# Reshaping a minibinder against a nuclear transport factor 2 family protein

The target is a nuclear transport factor 2 family protein from an Actinomycetes bacterium. Its site combines an aromatic patch, contributed largely by strands, with a short stretch of helix and several loops.

Target sequence: MEPSEVVVQLWSRIQARDWVGVGELLADDFVLEWPHDLVRIRGRADFVDFNRSYPEGWSIEVLRIVAEGSTVVSEVRVPHPTVGPYYALSFFEVDEGRITFTREYWVVEAYEEPAAERARWFEPM

Starting binder, 67 residues: MRRRLRFKGRFRSFFDAMDFMSFIEELQEENGESDEESLIEAAEGRLEFLRREGAEFRNPEIFFEDE

Predicted starting complex, target first:
């Protein structure tokens, strides 16, 4: 399976809550890093358990996937009816059809508007 | 029809959002016979605690709605 296909399948299986299938795409010693919070998860079991524990209501909208060799980057929007949406920006390393490492950033959509003195450069999306 | 405790708002941190929503679910699950105002007050108290600890959030609303 090509690296980009692995990442497409990852998000599809997460959206489907296919947690067994998610684990099958990860190396046993998989590591997730969140630099914005200075934390990491070691091991595929903990990664799957963490994602399974997220309060329901969320969905996955894949906006963009770009691949070069074994490196894949994705941009995903994650709506939730009460707390979202968030964007997840993820950098994957893929080896022999399994993800070995992910560096990922989460950004909240529309947390605040531009300050009035800076608003003249912006228009709504 | 069952009524459920709900939150609406924006947390800057995804982790803080997940943590608070888990608290809301556990609070309601463990206190299913408590009156609604007491549960709202408990959830508001948790938000106050989180803000004091540095959590950033905007426009919080805590309320009951029909499931």
């Amino acid at each position: 399976m090509e690296p980009s296909e692995v990442v497409v399948q990852l998000w599809s299986r997460i959206q489907a809550r296919d947690w067994v299938g998610v684990g099958e795409l990860l190396a046993d010693d998989f590591v997730l890093e969140w630099p914005h919070d200075l934390v990491r998860i070691r091991g595929r079991a903990d990664f799957v358990d963490f994602n399974r524990s997220y309060p329901e209501g969320w969905s996955i909208e894949v906006l963009r996937i770009v691949a070069e060799g074994s490196t894949v980057v994705s941009e995903v929007r994650v709506p939730h009816p009460t707390v979202g949406p968030y964007y997840a920006l993820s950098f994957f390393e893929v080896d022999e059809g399994r993800i070995t490492f992910t560096r990922e950033y989460w950004v909240v959509e529309a947390y605040e508007e531009p300050a009035a003195e800076r608003a003249r450069w912006f228009e709504p999306m | 029809m069952r009524r459920r405790l709900r939150f609406k708002g924006r947390f800057r941190s995804f982790f803080d959002a997940m943590d608070f929503m888990s608290f809301i679910e556990e609070l309601q699950e463990e206190n299913g016979e408590s009156d609604e105002e007491s549960l709202i007050e408990a959830a508001e108290g948790r938000l106050e605690f989180l803000r004091r600890e540095g959590a950033e959030f905007r426009n919080p609303e805590i309320f009951f709605e029909d499931e």

All structures and outcomes here come from computational prediction, and real binding may differ. Each mutant is made from the running best, initially the starting binder, and compared with it. Changed residues are always the binder's, and the partners they touch are the target's.

## The loops and first helix

The first mutant changes Glu56 to Arg, at a loop position that only grazes the target's Tyr111. Predicted affinity falls sharply. Arg56 finds no lasting partner, the binder's Arg10 and Arg12 leave Tyr111, and Arg12 loses its salt bridge to the target's Glu112. Extra positive charge may unsettle this arginine-rich region.

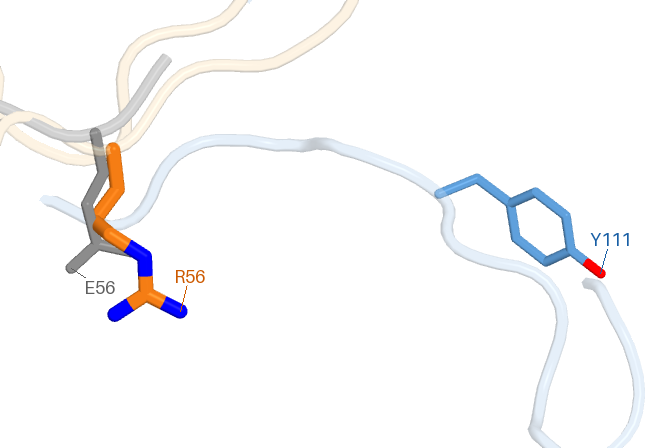
Glu56 to Arg near Tyr111, with the old side chain gray, the new one orange and target residues blue. The close-ups each come from a single predicted structure, whose polar contacts are dashed; the discussion ignores those that don't recur across predictions.

Next come Lys8 to Ile, Phe11 to Met, Arg12 to Ile and Ala17 to Val. Lys8 skims Thr82, Phe11's backbone bonds to Tyr86, Arg12 engages Tyr111 and Glu112, and Ala17 sits against Val83 and Tyr86. The result is a steep fall in predicted affinity. Ile8 meets Thr82 and Val17 reaches Tyr54, but Ile12 gives up both of arginine's partners, one possible cause.

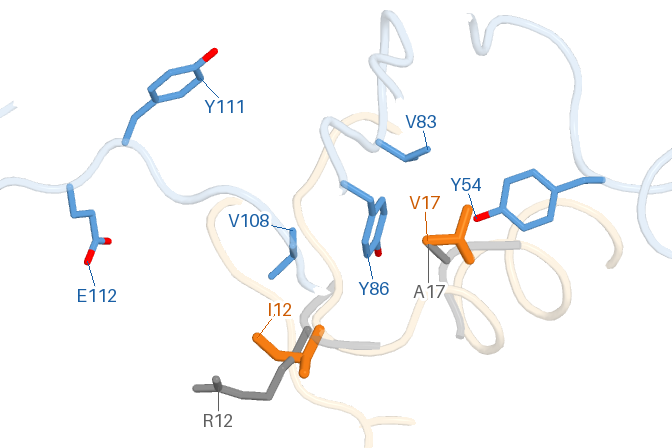
Ala17 to Val and Arg12 to Ile, with the target's Tyr54, Val83, Tyr86, Tyr111 and Glu112.

Another mutant combines Arg12 to Ile, Ser13 to Met, Phe14 to Tyr and Met21 to Val. Arg12 holds its salt bridge, and Ser13 brushes Asp37 and Tyr86. In the helix, Phe14 nestles among Trp34, Tyr54, Tyr86 and Trp106, while Met21 touches Pro55 and Val83. Predicted affinity falls far, and the binder cannot be placed reliably, leaving no contacts to interpret.

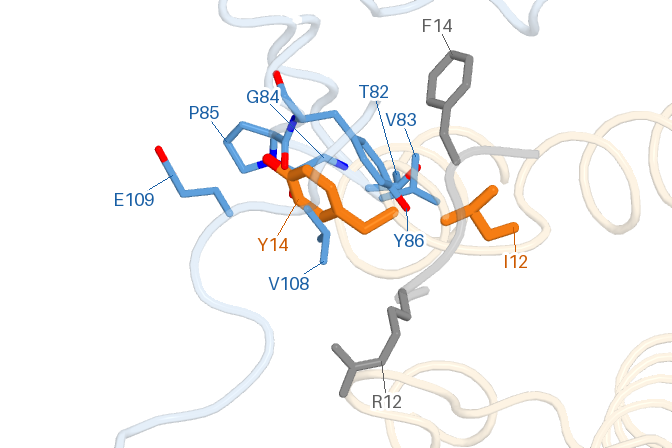
Phe14 to Tyr and Arg12 to Ile, overlaid on the running best's pose near the target's Val83, Tyr86 and Val108.

Lys8 to Asn and Gly9 to Pro accompany Met18 to Asp and Met21 to Leu. Lys8 lies near Thr82, Gly9 hydrogen-bonds to it backbone to backbone, Met18 covers Phe50 and Tyr54, and Met21 meets Pro55 and Val83. Again predicted affinity falls heavily, with the binding arrangement uncertain. Proline lacks a backbone NH and aspartate suits aromatic surfaces poorly, so either might contribute.

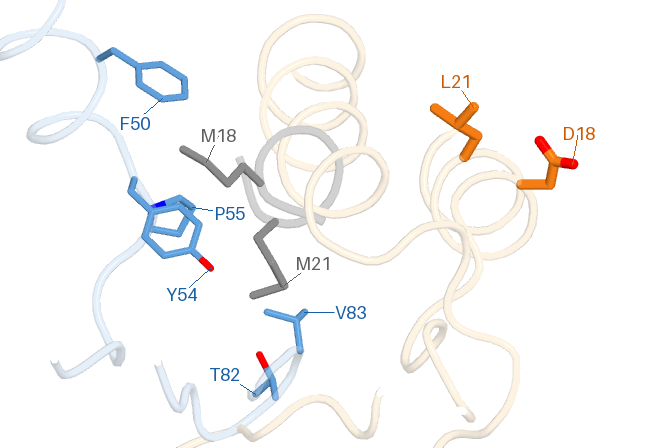
Met18 to Asp and Met21 to Leu, overlaid on the running best's pose beside the target's Phe50, Tyr54, Pro55 and Val83.

## Around the target's Tyr111 and Thr82

Arg58 to Tyr replaces a loop residue that bonds to Tyr111's backbone and leans against Tyr111 and Glu112. Predicted affinity falls. Tyr58 rests on Ala110 instead, and the binder's Arg12 and Phe57 also lose their hold on this loop. A flexible, positive side chain probably suits it better than a ring.

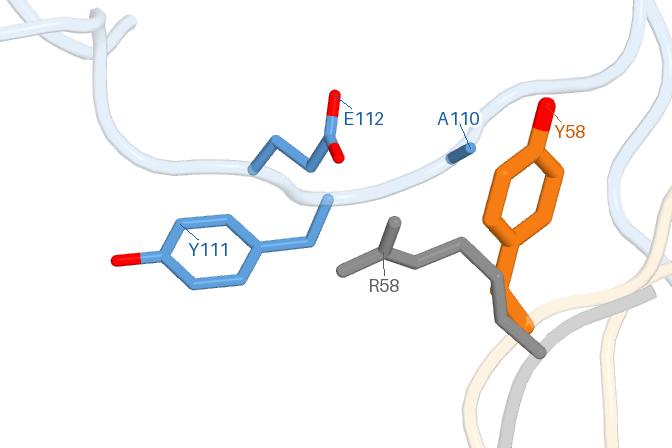
Arg58 to Tyr, with the target's Ala110, Tyr111 and Glu112.

Gly9 to Asn adds a polar side chain where the binder's backbone pairs with Thr82. Predicted affinity falls a long way. The pairing survives, and the binder's Arg10 loses its bond to the target's Gly84, little to explain so large an effect.

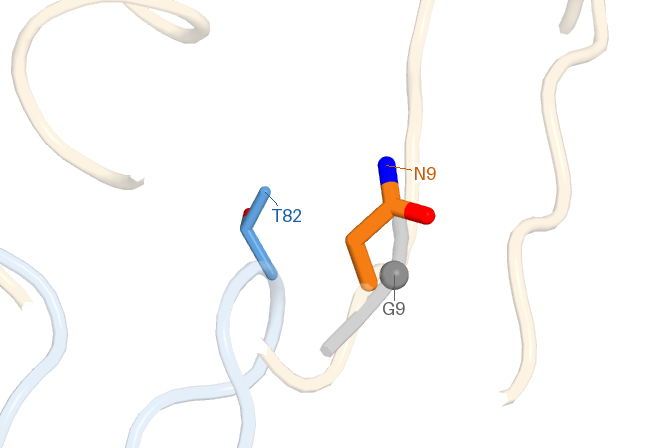
Gly9 to Asn beside the target's Thr82.

The next mutant carries Arg10 to Leu, Arg12 to Lys, Phe57 to Leu and Arg58 to Lys. All the original residues contact Tyr111; Arg10 also bonds to the backbones of Gly84 and Glu109, and Arg12 and Arg58 reach Glu112. Predicted affinity falls. The Tyr111 contacts persist and the salt bridge passes to Lys58, but leucine's side chain cannot make Arg10's hydrogen bonds, a plausible cost.

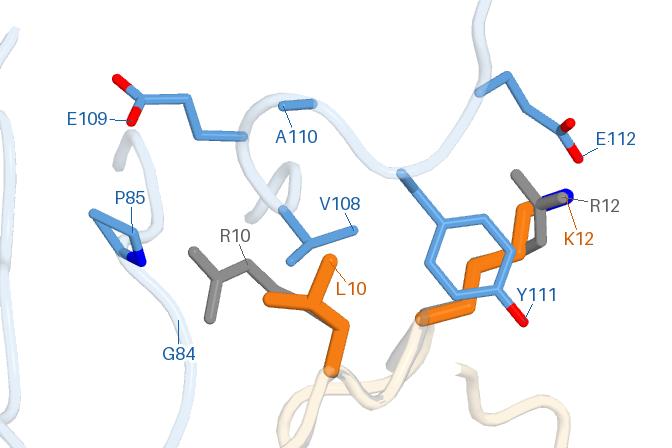
Arg10 to Leu and Arg12 to Lys, with the target's Gly84, Glu109, Tyr111 and Glu112.

Arg10 to Asn, Phe11 to Met, Ser13 to Thr and Phe14 to Arg come together. They involve Arg10's bonds to Gly84 and Glu109, the contacts of Phe11 and Ser13 with Tyr86, and Phe14's aromatic pocket. Here predicted affinity falls. Met11 and Thr13 bond to Tyr86 through their backbones, but Asn10 hardly reaches its partners, and Arg14 stays in the pocket without touching Trp34. Either loss could matter.

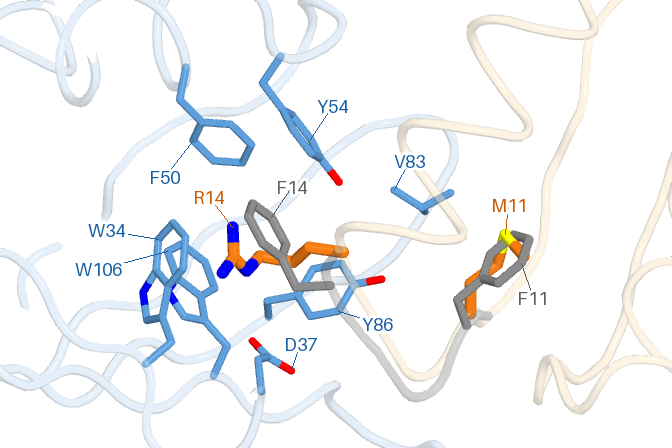
Phe14 to Arg and Phe11 to Met, with the target's Trp34, Tyr54, Tyr86 and Trp106.

Arg10 to Glu, on its own, reverses the charge of the residue spanning Gly84, Glu109 and Tyr111. A large fall in predicted affinity follows. Glu10 still touches Tyr111 but makes neither backbone bond. Carbonyl oxygens need a hydrogen-bond donor, which likely explains why a carboxylate cannot stand in for arginine.

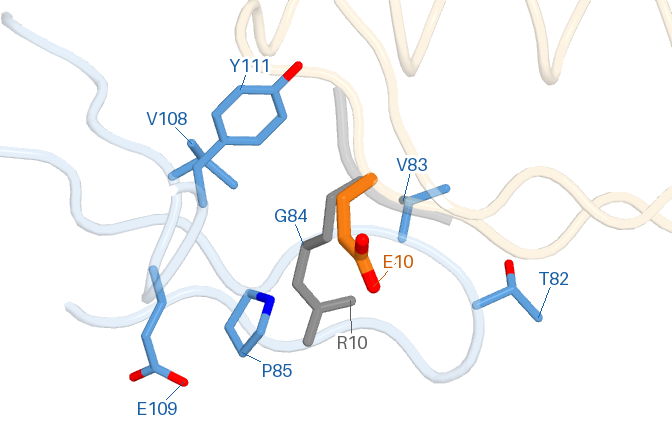
Arg10 to Glu, with the target's Gly84, Glu109 and Tyr111.

Gly9 to Val puts a branched, nonpolar residue at the backbone pairing with Thr82. Predicted affinity rises, and this mutant becomes the running best. The pairing holds, the binder's Phe7 gains Thr82, its Met21 gains Tyr54, and its Arg10 trades Gly84's backbone for Val83's. Valine favors an extended backbone, whereas glycine and asparagine readily form turns, so the benefit may lie in loop shape.

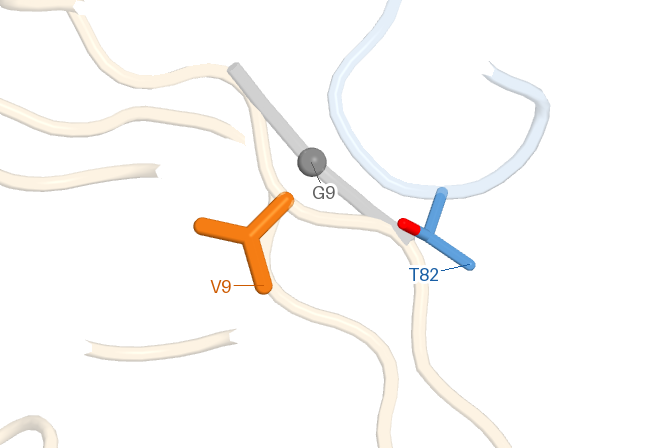
Gly9 to Val beside the target's Thr82.

Arg58 to Lys keeps the charge of a residue touching Tyr111 and Glu112. Predicted affinity holds about level, and the change is not kept. Lys58 no longer touches Glu112 but preserves the packing and backbone bond with Tyr111, which seem the more useful contacts.

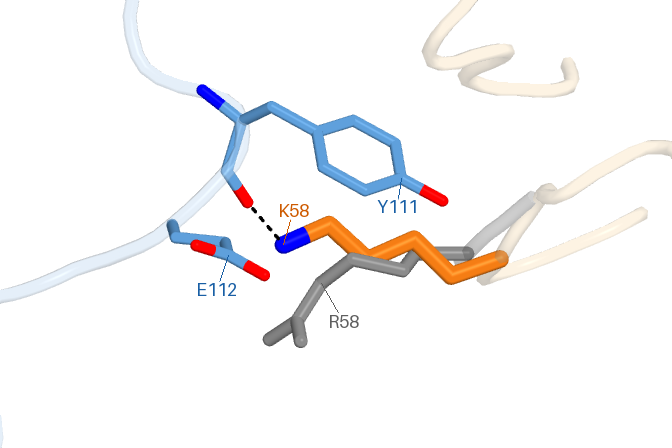
Arg58 to Lys, with the target's Tyr111 and Glu112.

## The helix face and its flanking contacts

Ser13 to Arg, Phe15 to Leu and Met18 to Phe now join Arg58 to Lys. Beforehand, Ser13 grazes Asp37 and Tyr86, Phe15 touches Trp34, Met18 covers Phe50 and Tyr54, and Arg58 holds Tyr111. Predicted affinity rises, and all four changes enter the running best. Arg13 forms a salt bridge with Asp37, Leu15 adds Phe50, and Phe18 extends to Ser53 and Pro55. Lysine alone was neutral, so the gain probably comes from the other three, whose shares cannot be separated.

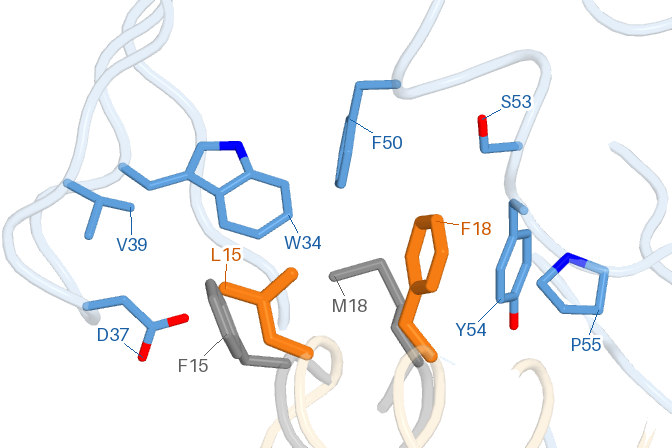
Met18 to Phe and Phe15 to Leu, with the target's Trp34, Phe50, Ser53, Tyr54 and Pro55.

The following mutant has Phe7 to Ala, Ser22 to Glu, Glu25 to His and Lys58 to Ile. Phe7 lies against Thr82, Ser22 skirts Ser53 and Pro55, Glu25 touches Pro55, and Lys58 bonds to Tyr111. Predicted affinity falls. Glu22 takes up Pro55 as His25 releases it, while Ala7 and Ile58 make only glancing contact, perhaps loosening the binder's grip on both loops.

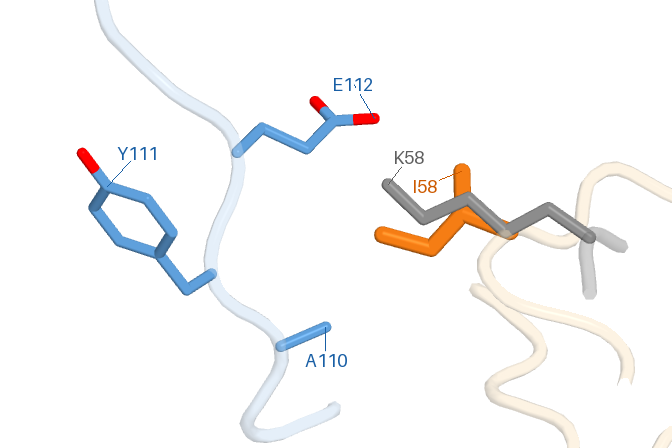
Lys58 to Ile, with the target's Ala110, Tyr111 and Glu112.

Ala17 to Ile enlarges a helix residue tucked against Val83 and Tyr86. Predicted affinity falls. Ile17 adds Tyr54, as valine did, but the binder's Phe7, Arg10 and Leu15 lose Thr82, Tyr111 and Phe50 respectively. The extra bulk may nudge the binder out of its seat.

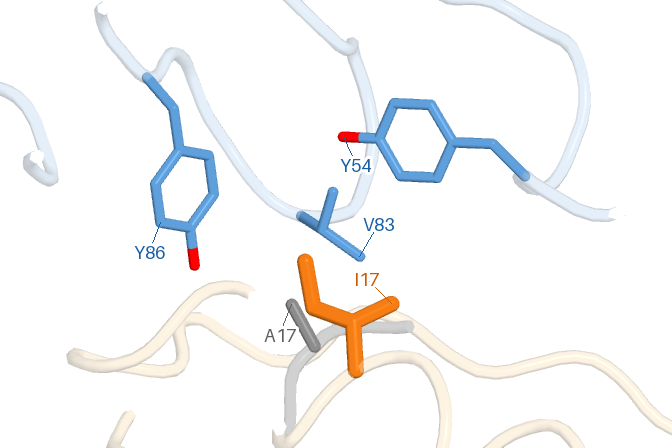
Ala17 to Ile, with the target's Tyr54, Val83 and Tyr86.

Val9 to Ala, Phe18 to Trp, Glu33 to Asp and Lys58 to Pro are combined. Val9 pairs with Thr82, Phe18 spans the patch from Phe50 to Pro55, Glu33 has no regular partner, and Lys58 holds Tyr111. Predicted affinity falls steeply. Ala9 and Trp18 keep the same partners, but Pro58 disengages, and the binder's Arg10 and Arg12 leave Tyr111 too. Losing that loop is a likely contributor.

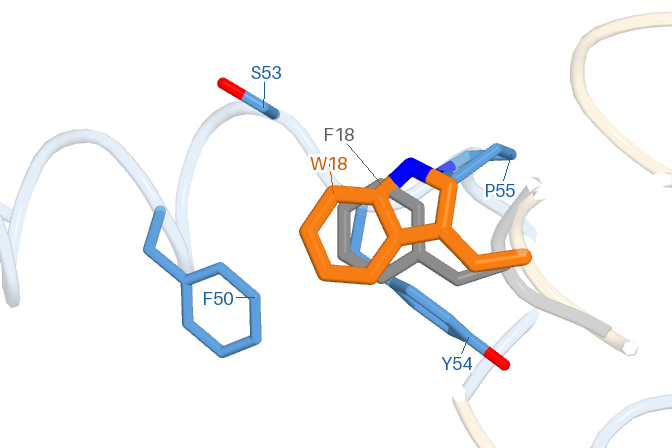
Phe18 to Trp, with the target's Phe50, Ser53, Tyr54 and Pro55.

## Across the site to the Thr82 edge

Next are Lys8 to Tyr, Arg10 to Glu, Ala17 to Ser and Glu56 to Gln. Lys8 brushes Pro81 and Thr82, Arg10 bonds to Val83 and Glu109, Ala17 meets Val83 and Tyr86, and Glu56's backbone now bonds to Tyr111. Predicted affinity falls drastically, and no dependable binding geometry emerges. Glu10 is a suspect, given its earlier effect alone.

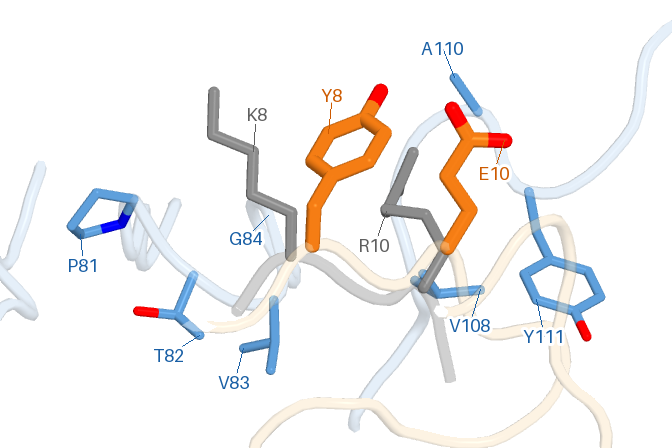
Arg10 to Glu and Lys8 to Tyr, overlaid on the running best's pose near the target's Thr82, Val83 and Tyr111.

Val9 to Gly, Phe18 to Met and Lys58 to Arg restore starting residues facing Thr82, the Phe50 patch and Tyr111, while Glu25 to Arg alters a contact with Pro55. Predicted affinity falls. Arg58 gains a salt bridge to Glu112, but Met18 gives up Ser53 and Pro55, and Arg25 only skims Pro55. Thinner coverage there and the return of glycine may both contribute.

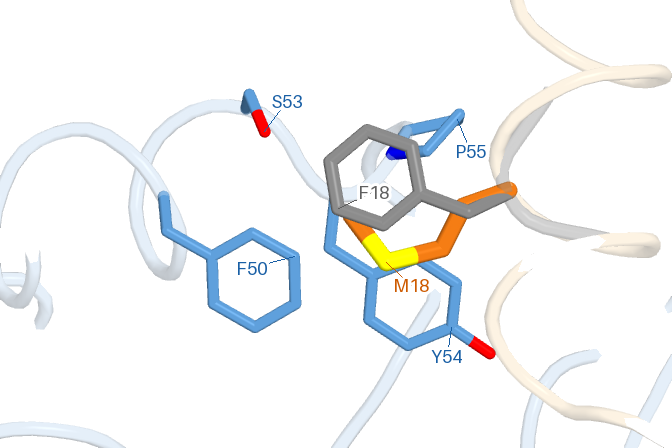
Phe18 to Met, with the target's Phe50, Ser53, Tyr54 and Pro55.

Phe7 to Gln replaces the strand residue resting on Thr82. Predicted affinity falls sharply. Gln7 makes only faint contact, the binder's Val9 loses its backbone bond to Thr82, and its Arg10 and Arg12 slip off Tyr111. The ring may brace the whole adjoining loop.

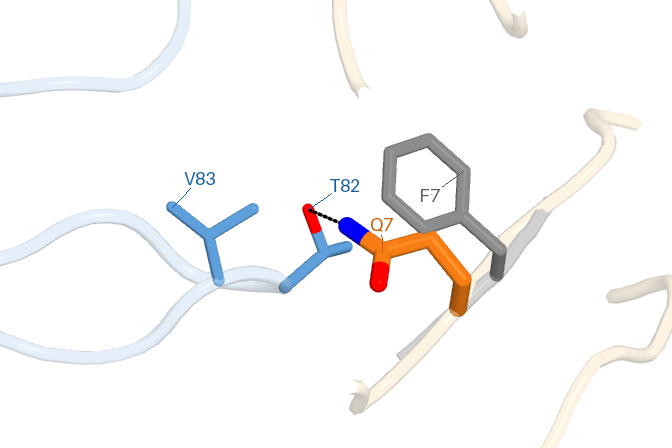
Phe7 to Gln, with the target's Thr82 and Val83.

## What the target wants from a binder

The best design overall carries Gly9 to Val, Ser13 to Arg, Phe15 to Leu, Met18 to Phe and Arg58 to Lys. Its modelled interface is confident and its predicted affinity far above the start's.

Final sequence: MRRRLRFKVRFRRFLDAFDFMSFIEELQEENGESDEESLIEAAEGRLEFLRREGAEFKNPEIFFEDE

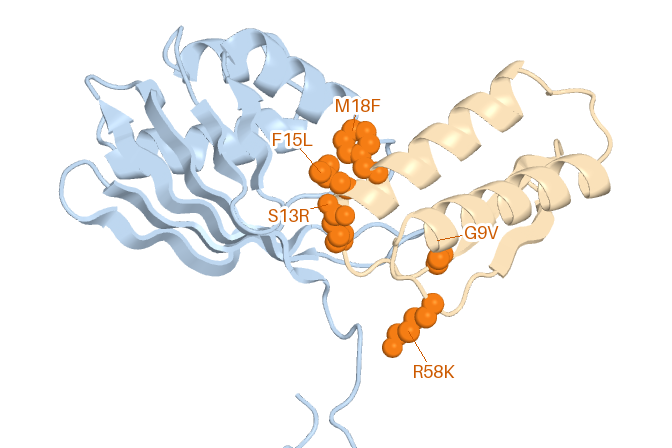
The final complex, with the target pale blue, the binder pale orange and side chains that differ from the start as orange spheres.

The predictions favor a nonpolar helix face on the binder, with Phe14 in the aromatic pocket, Leu15 and Phe18 over the target's Phe50, and a small Ala17. Beside the target's Thr82, they favor an aromatic residue at position 7 and valine at 9. Positive side chains suit the surrounding loops: the binder's Arg10 bonds to backbone, Arg12 and Arg13 pair with the target's Glu112 and Asp37, and lysine or arginine at 58 holds its Tyr111. The evidence for binder positions 12 to 15 and 18 comes only from combined changes.

The predictions disfavor glutamine at binder position 7, asparagine at 9, glutamate at 10, isoleucine at 17, arginine at 56 and tyrosine at 58. Above all, they argue against changes that pull the binder away from the target's Tyr111, even when new contacts appear elsewhere.